Reshaping a nanobody against 4-carboxymuconolactone decarboxylase

The starting design was a 122-residue nanobody modelled against a largely helical surface of bacterial 4-carboxymuconolactone decarboxylase. All structures and changes in binding described here were computed, not measured.

Target sequence: MDRIEAGRQVLRELMGEAFLEARDATRNDFNAAVQDYADDVCFGTVWSRPGIDRKTRSILNIAMLTALGRPNQLRSHIEGAINNGCTKDELREILLHTAVYAGLPAAVDAFRVAEEILRKKEML

Starting nanobody: QVQLVESGGGVVQAGGSLRLSCAASGSLRNLIAEAWYRQAPGNVRRLVAAINSRDGSLNYEDSVRGRFTISRDNAENTVSLQMNSLKPEDTAIYYCNVIQRDEDTGRPKSSWGQGTQVTVSS

The predicted pose of the binder on its target:
């Protein structure tokens, strides 16, 4: 399996088939390079390394995306983290830790995103 | 829930044409894209053509570019795929696909039709 296909498989397992379908349907000559970069480098290379597990990688992304104010990506990685064994209590601790270093307003927004997902999954 | 019904499939000789139609019922709120996919025996389902709902731009698989045309009829709430210059390699089950943003999660969600068989004989 080449890196792009391996990356697409990782992305499918993290964000779901419909996410890939939306990317494919809206792909054009301008955005093709960033889609390929994500599949090749992000998911096909970095996420595919064995040094830390996917749960840990999702935790890192939750913290960074909270700090960067990226709620759409945050939703996907919270869902991915839960699917890889992150519990409600762990998610609370991750967001509280992030609040200390990223600031309260970002963390409050991230808590709202997490609550939406937890309710949908009947964990709240 | 959106329900999708495909029609227009069949058997045609190489070089011929077919027009597939997809009727959508239900709410098309927060539409991201409308598309046709196909699946040949033993293969994964792959994108054939799509309409981006934000700007109307079209995306085609390289092997069908210039031969297939995707279009939308807003009055009839249908998406069509005009297939010209058909080749045996185009033989597959063709699926209508609608992608919407889920209001609750913000994530994409897909709705699929049952599929319609297209068979192109040599």
């Amino acid at each position: 399996m080449d890196r792009i296909e391996a990356g697409r498989q990782v992305l499918r397992e993290l964000m779901g088939e419909a996410f890939l379908e939306a990317r494919d349907a809206t792909r054009n000559d301008f955005n093709a390079a960033v889609q390929d970069y994500a599949d090749d480098v992000c998911f096909g290379t970095v996420w595919s390394r064995p040094g830390i597990d996917r749960k840990t990688r999702s935790i890192l992304n939750i913290a960074m995306l909270t700090a960067l104010g990226r709620p759409n990506q945050l939703r996907s990685h919270i869902e991915g983290a839960i699917n890889n064994g992150c519990t409600k209590d762990e998610l609370r601790e991750i967001l509280l830790h992030t609040a200390v270093y990223a600031g309260l307003p970002a963390a409050v927004d991230a808590f709202r995103v997490a609550e939406e997902i937890l309710r949908k999954k009947e964990m709240l | 829930q959106v329900q999708l019904v495909e029609s227009g499939g069949g058997v045609v000789q190489a070089g011929g044409s077919l027009r597939l139609s997809c009727a959508a019922s239900g709410s098309l709120r927060n539409l991201i894209a409308e598309a046709w996919y196909r699946q040949a025996p033993g293969n994964v389902r792959r994108l054939v053509a799509a309409i981006n709902s934000r700007d109307g731009s079209l995306n085609y698989e390289d092997s069908v570019r210039g031969r297939f045309t995707i279009s939308r009829d807003n009055a009839e709430n249908t998406v069509s795929l005009q297939m010209n210059s058909l080749k045996p390699e185009d033989t597959a089950i063709y699926y209508c696909n609608v992608i919407q943003r889920d209001e609750d999660t913000g994530r994409p969600k897909s709705s699929w039709g049952q599929g319609t068989q297209v068979t192109v004989s040599s």

Residues are numbered sequentially along each chain, not by an antibody scheme. The nanobody's CDR2 loop and framework L47 lay against target D24, A25 and T26, while framework W112 rested on target E21. CDR3 covered target A18, E21 and A22 and reached across to R75, S76, E79 and K120. Each mutant was made from the best nanobody so far, called the parent sequence.

The first mutant was A33->P/N52->T/D102->A. In CDR1, A33 had grazed target A25; in CDR2, N52 had rested on target T26; and in CDR3, D102 had formed a salt bridge with target K120. The predicted outcome was a large decline in binding, and no reliable pose emerged. Losing the charge pair or constraining CDR1 with proline could have been responsible.

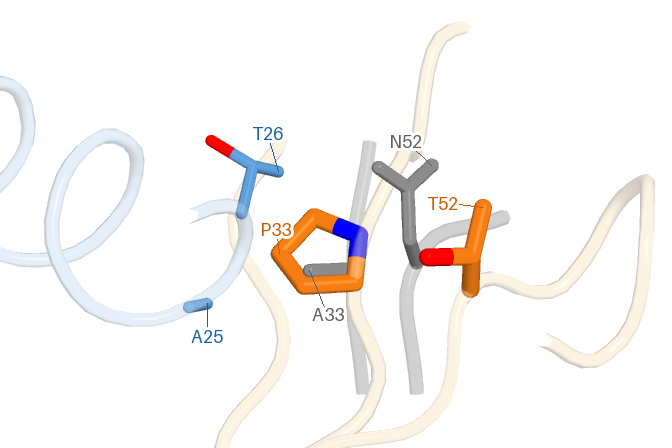
N52->T and A33->P are overlaid on the parent pose near target A25 and T26, with old side chains gray, new ones orange and target residues blue. Here and below, any dashes link polar atoms that lie close in one sampled model; the discussion ignores those that don't recur across predictions.

D104->K/G106->P/K109->R altered CDR3, where D104 had paired with target K120, and G106 and K109 had brushed target R75 and A18, respectively. Following these substitutions, the complex showed impaired predicted binding. Its geometry was uncertain, but a lysine facing K120 would plausibly turn attraction into repulsion.

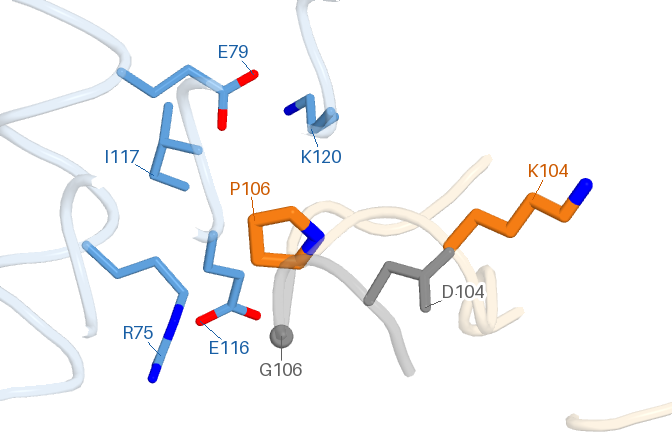
G106->P and D104->K are shown with target R75, E79, E116 and K120.

Next came T105->S/R107->D in CDR3. T105 had touched target K120 and made a backbone hydrogen bond to target R75. R107 had hydrogen-bonded to the target's S76 and M15 backbone and paired with its E79. The computed verdict was roughly neutral, and the parent sequence stayed. S105 kept only glancing contacts, while D107 sat near the like charge of target E79 but bridged to target K120, which may have offset the losses.

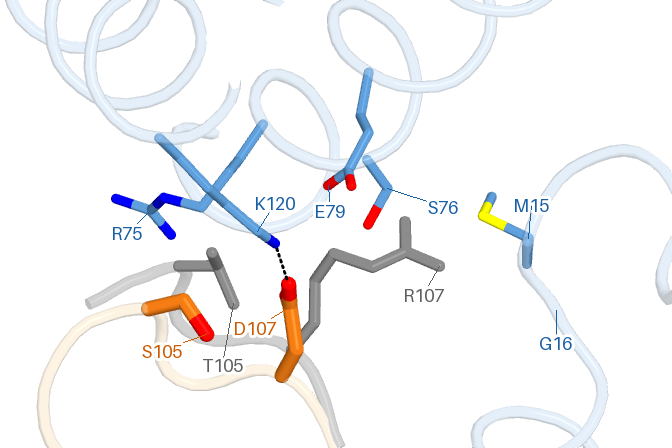
R107->D and T105->S appear among target M15, R75, S76, E79 and K120.

D104->V/R107->M/K109->R removed the CDR3 salt bridges from D104 to target K120 and from R107 to target E79, and replaced the lysine skimming target A18. The predicted outcome was an improvement, and this mutant became the parent sequence. V104 lay against target E116 and K120, M107 settled against target M15, S76 and E79, and R109 still only skimmed A18. Long charged side chains also offer hydrocarbon surface, and covering it may have been worth more than exposed salt bridges, which compete with water.

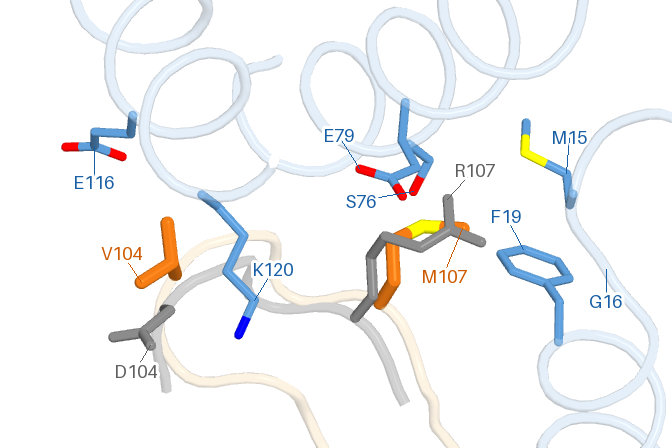
R107->M and D104->V are shown with target M15, S76, E79, E116 and K120.

I99->F/M107->Y put aromatic rings in CDR3, where I99 had contacted target E21 and A22, and M107 target M15, S76 and E79. Following this change, modelled binding was severely impaired. No dependable pose was found, perhaps because rigid rings fitted poorly where smaller or more flexible side chains had sat.

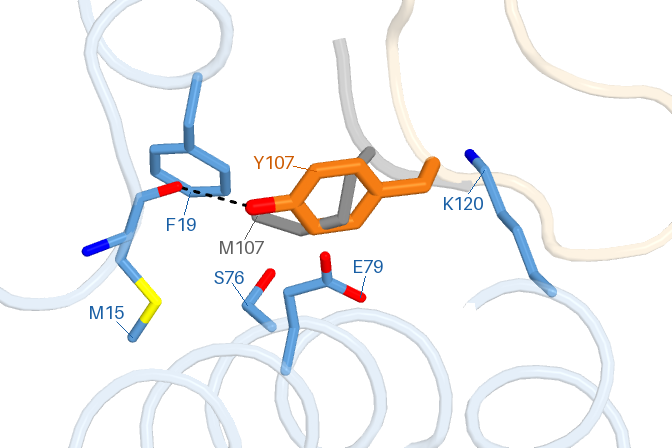
M107->Y is shown beside target M15, F19, S76 and E79.

I99->T/T105->I/S110->R changed the CDR3 residues that rested on target E21 and A22, leaned on target K120 and hydrogen-bonded to target E21, respectively. The predicted verdict was strongly unfavorable. The nanobody could not be placed with confidence, though disturbing two partners of E21 at once was a possible cause.

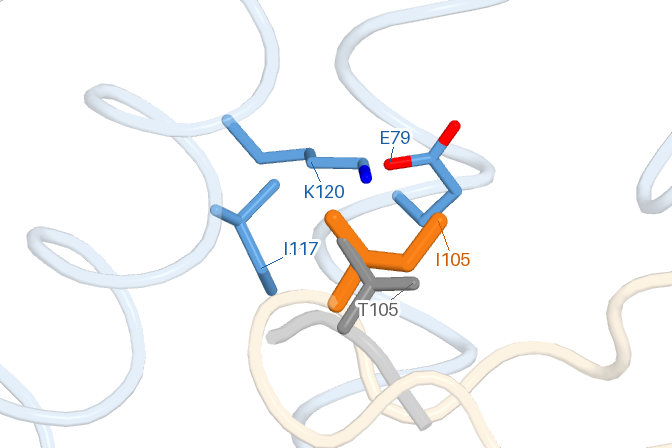
T105->I is shown with target E79, I117 and K120.

In N59->R/M107->A/S110->I, the CDR2 asparagine had hydrogen-bonded to the backbone of target D24, the methionine had covered target M15, S76 and E79, and the serine had bonded to target E21. The outcome was a steep decline in expected binding, without a trustworthy pose. Alanine offers little packing surface and isoleucine has no hydroxyl, so several contacts may have gone together.

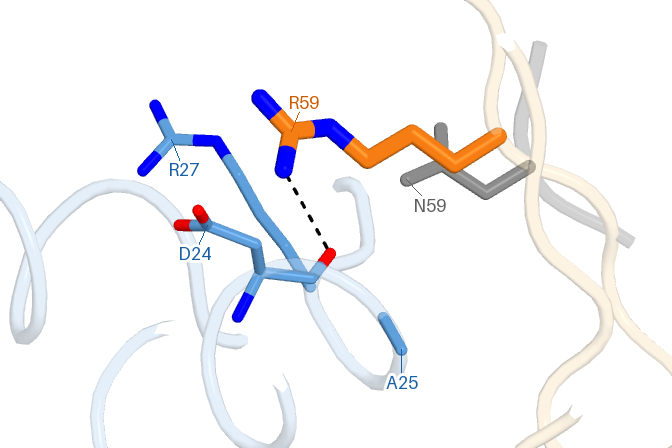
N59->R appears beside target D24, A25 and R27.

L58->T/E103->P/G106->R changed one CDR2 and two CDR3 residues, none in steady contact with the target. Following these substitutions, the complex showed improved predicted binding, and all three were carried forward. R106 lay against target R75, and binder N59 gained a hydrogen bond to the backbone of target A25. T58 and P103 still made no lasting contact. Arginines can stack despite their like charges, and adding proline while removing glycine may have steadied the loop, but the contributions could not be separated.

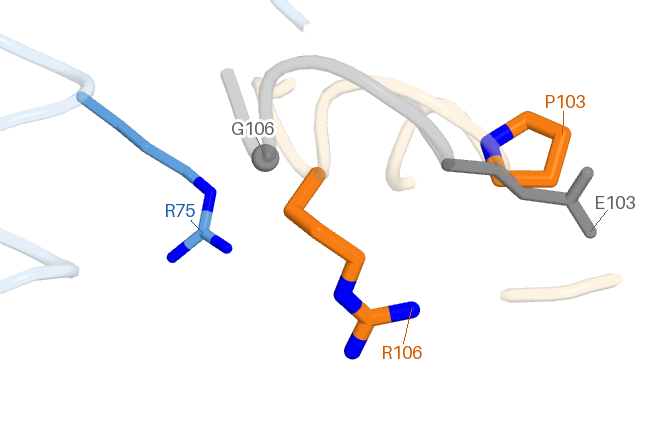
G106->R and E103->P are shown with target R75.

A50->V/V104->I/R109->Y followed. A50 in CDR2 had sat on target A25, while in CDR3 V104 had grazed target E116 and R109 had lain near the like charge of target K120. The computed verdict was strongly unfavorable. With no reliable pose, crowding at A25 was only a tentative explanation.

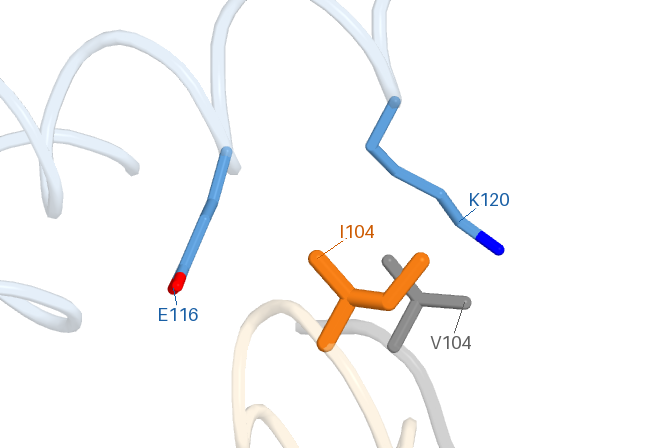
V104->I is shown near target E116 and K120.

A33->F/N59->A/I99->V involved all three loops. A33 had lightly touched target A25, N59 had bonded to the target backbone at D24 and A25, and I99 had covered target E21 and A22. The predicted outcome was a large decline, and the pose became uncertain. Added bulk in CDR1 or the trimming of two contacting side chains could have contributed.

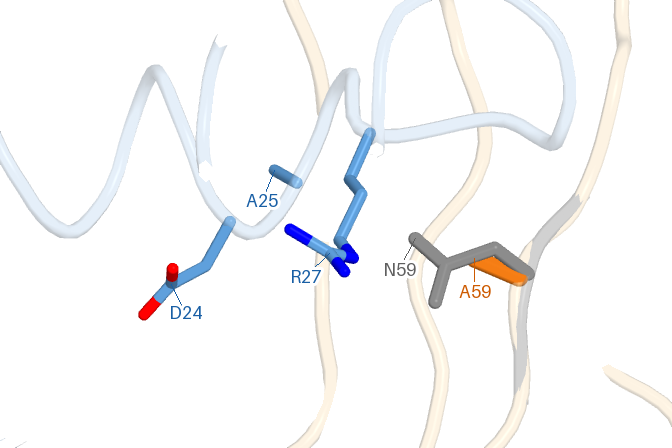
N59->A is overlaid on the parent pose beside target D24, A25 and R27.

T58->L/M107->R/P108->A restored two starting residues and replaced a CDR3 proline. T58 had made no steady contact, M107 had touched target S76 and E79, and P108 had nestled against target A18, F19 and A22. Following this change, modelled binding was greatly impaired. R107 regained its salt bridge to target E79, but A108 reached only target A18. Binder N52 gained contact with target T26, while N59 lost its bond to target A25. The restored charge pair apparently could not compensate for the lost packing, and perhaps lost rigidity.

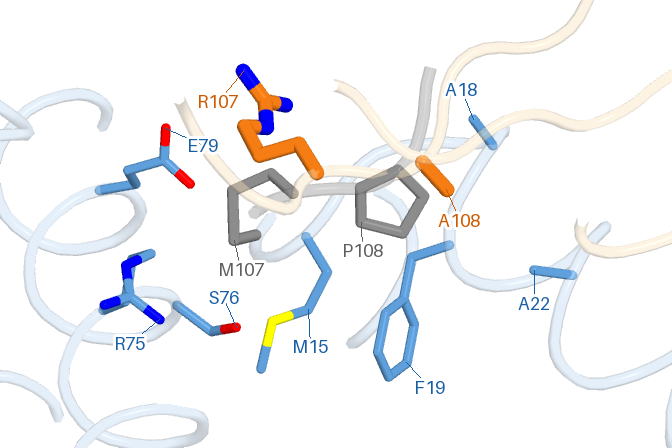
M107->R and P108->A appear with target A18, F19, A22, S76 and E79.

N59->H/T105->H/P108->V replaced the asparagine bonded to target D24 and A25, the threonine against target I117 and K120, and the proline on target A18, F19 and A22. The predicted verdict was strongly unfavorable. No convincing pose remained to explain it, although the result was consistent with a need for the proline ring.

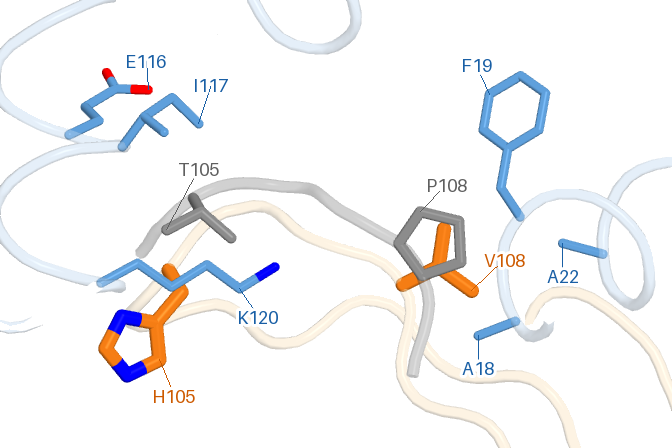
P108->V and T105->H are shown with target A18, F19, A22, I117 and K120.

A50->T/N52->I was confined to CDR2, where A50 had rested on target A25 and N52 had just reached target T26. The outcome was a decline in computed binding. T50 kept the A25 contact, I52 pressed against T26 and binder S110 gained contact with target A18, but N59 lost its bond to the A25 backbone. The branched side chains may have nudged the nanobody into a poorer fit.

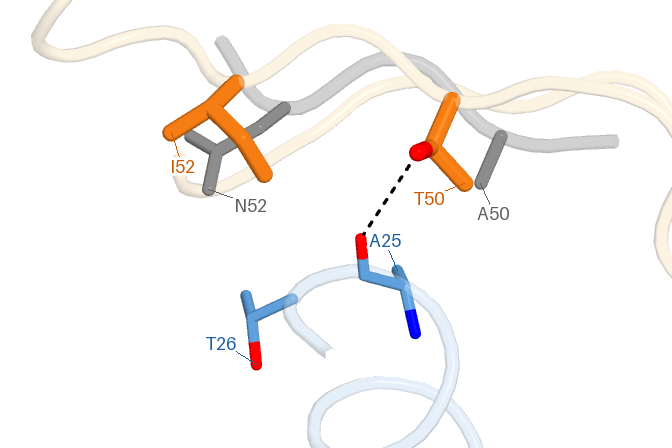
A50->T and N52->I are shown beside target A25 and T26.

S53->A/N59->W also lay in CDR2. S53 had no lasting target contact, whereas N59 had hydrogen-bonded to the target backbone at D24 and A25. Following these substitutions, the complex showed improved predicted binding, and the mutant became the parent sequence. A53 made no steady contact and W59 only brushed target R27, so local contacts did not explain the gain. In CDR3, however, V104 gained contact with target I117 and T105 formed backbone hydrogen bonds with target S76, suggesting that the nanobody had settled a little differently.

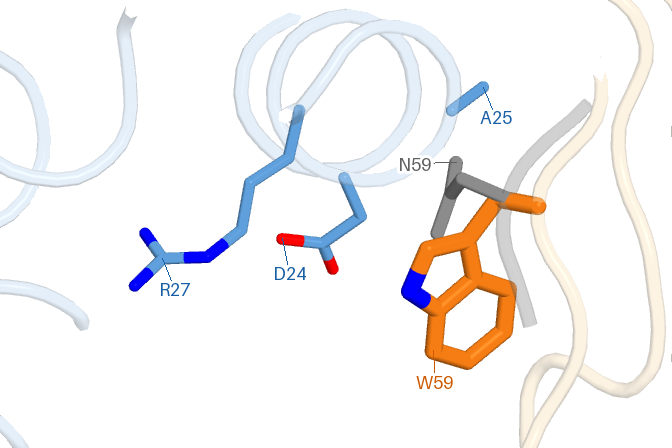
N59->W is shown with target D24, A25 and R27.

R106->A/M107->Y/S110->R returned to CDR3. R106 had lain against target N72 and R75, with a backbone hydrogen bond to target S76. M107 had covered target M15, S76 and E79, and S110 had bonded to target E21. The computed verdict was strongly unfavorable, with no dependable pose. Y107 and R110 had each appeared in an earlier poor mutant, so the loss could not be assigned to shortening R106 alone.

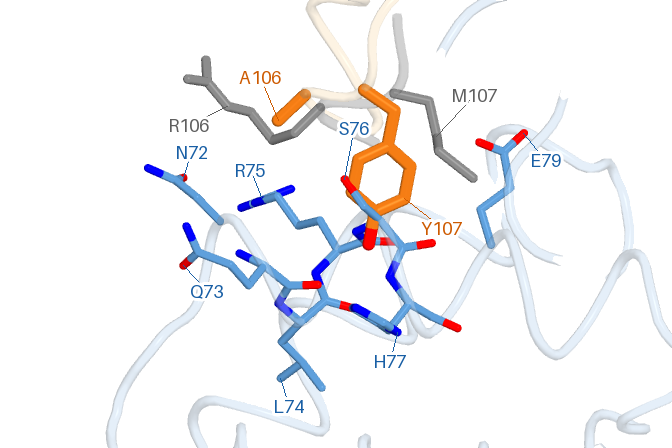
M107->Y and R106->A are overlaid on the parent pose near target N72, R75, S76 and E79.

In I32->L/A50->V/R106->E, the CDR1 isoleucine had touched target A22, the alanine target A25, and the arginine target N72, R75 and S76. The predicted outcome was a large decline. The nanobody adopted a different pose, with V50 against target A25 and R27 and neither L32 nor E106 in steady contact. Extra bulk at binder position 50 or the charge reversal at 106 may have displaced it.

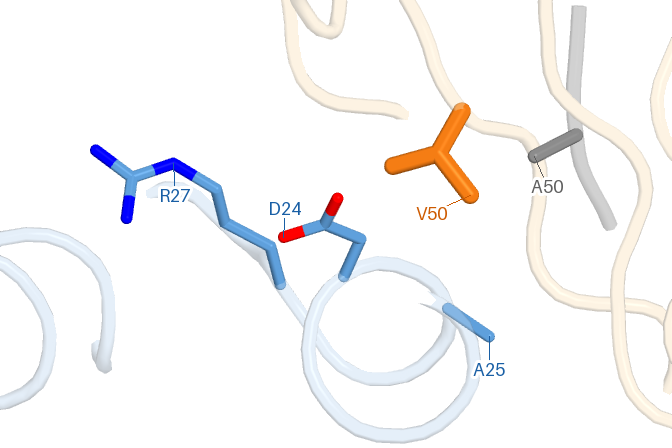
A50->V appears beside target D24, A25 and R27.

N52->D/R54->A made CDR2 more negative. N52 had grazed target T26, and R54 had no consistent partner on the target. Following this change, expected binding was severely impaired, and the pose was unresolved. Such sparse contacts did not explain the loss, though repulsion from the target's acidic E21 and D24 was conceivable.

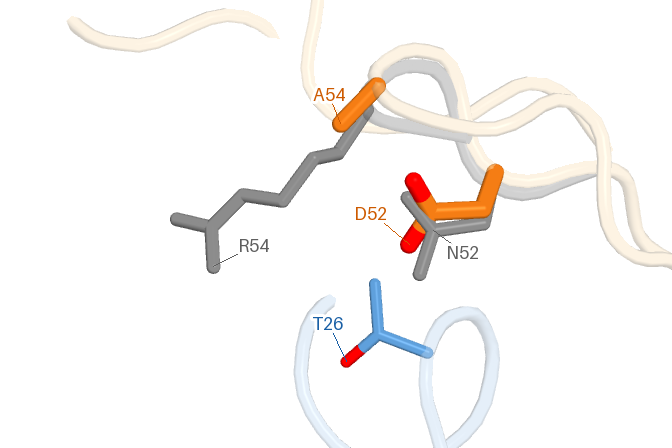
N52->D and R54->A are overlaid on the parent pose near target T26.

A50->I/N97->H/S110->L enlarged the alanine on target A25 and two CDR3 residues at target E21, which N97 had brushed and S110 had hydrogen-bonded. The predicted verdict was strongly unfavorable. No reliable pose emerged, but crowding and loss of the serine hydroxyl were plausible causes.

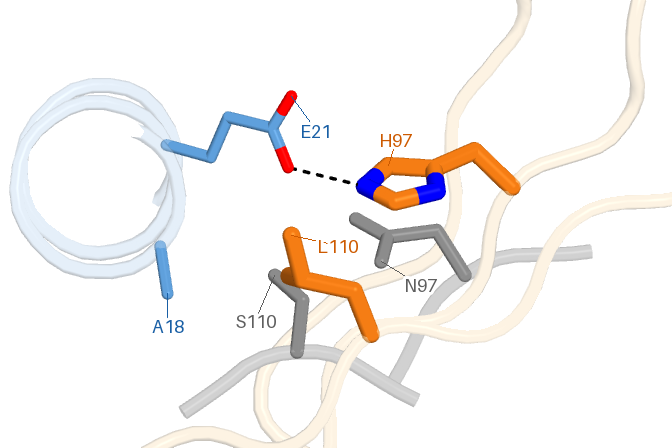
S110->L and N97->H are shown with target A18 and E21.

The best design overall carried S53->A/L58->T/N59->W/E103->P/D104->V/G106->R/R107->M/K109->R. Its predicted binding was far better than that of the starting design, and its interface was modelled with moderate confidence.

Final nanobody: QVQLVESGGGVVQAGGSLRLSCAASGSLRNLIAEAWYRQAPGNVRRLVAAINARDGSTWYEDSVRGRFTISRDNAENTVSLQMNSLKPEDTAIYYCNVIQRDPVTRMPRSSWGQGTQVTVSS

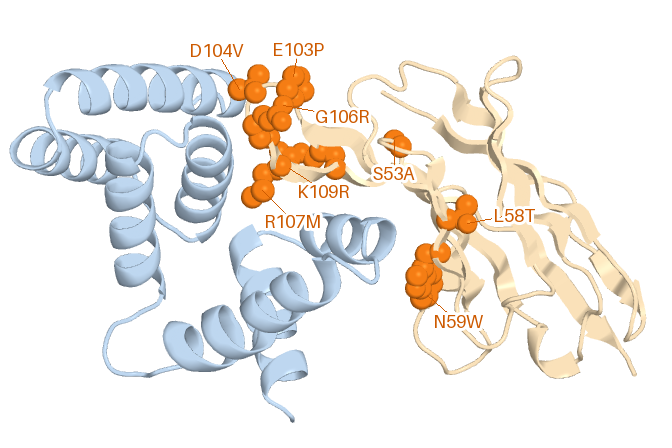
The whole final complex is shown with the target pale blue, the binder pale orange and the side chains that differ from the start as orange spheres.

The predictions favored a close fit along the target helix running from A18 to T26. On the binder, that meant a small A50 against target A25, aliphatic I32 and I99 against target A22, and the ring of P108 on target A18, F19 and A22. S110 supplied a small hydrogen-bonding partner for target E21, with framework L47 and W112 adding packing. Every mutant that enlarged A50 or replaced I99, P108 or S110 fared worse, although none of those substitutions was tested alone.

Across the rest of the site, the predictions favored moderately sized hydrophobic residues in CDR3, with V104 against target E116, I117 and K120 and flexible M107 against target M15, S76 and E79. Between them, T105 hydrogen-bonded to target S76 and E79, and the long R106 lay along target N72 and R75. Salt bridges flanked this stretch, from D102 to target K120 and from R109 to target E79. Tryptophan at binder position 59 accompanied a gain despite little direct contact, whereas arginine, alanine and histidine there accompanied losses. With the same caution about combined substitutions, the predictions argued against tyrosine at binder position 107, lysine at 104, added negative charge in CDR2 and extra bulk facing target A25.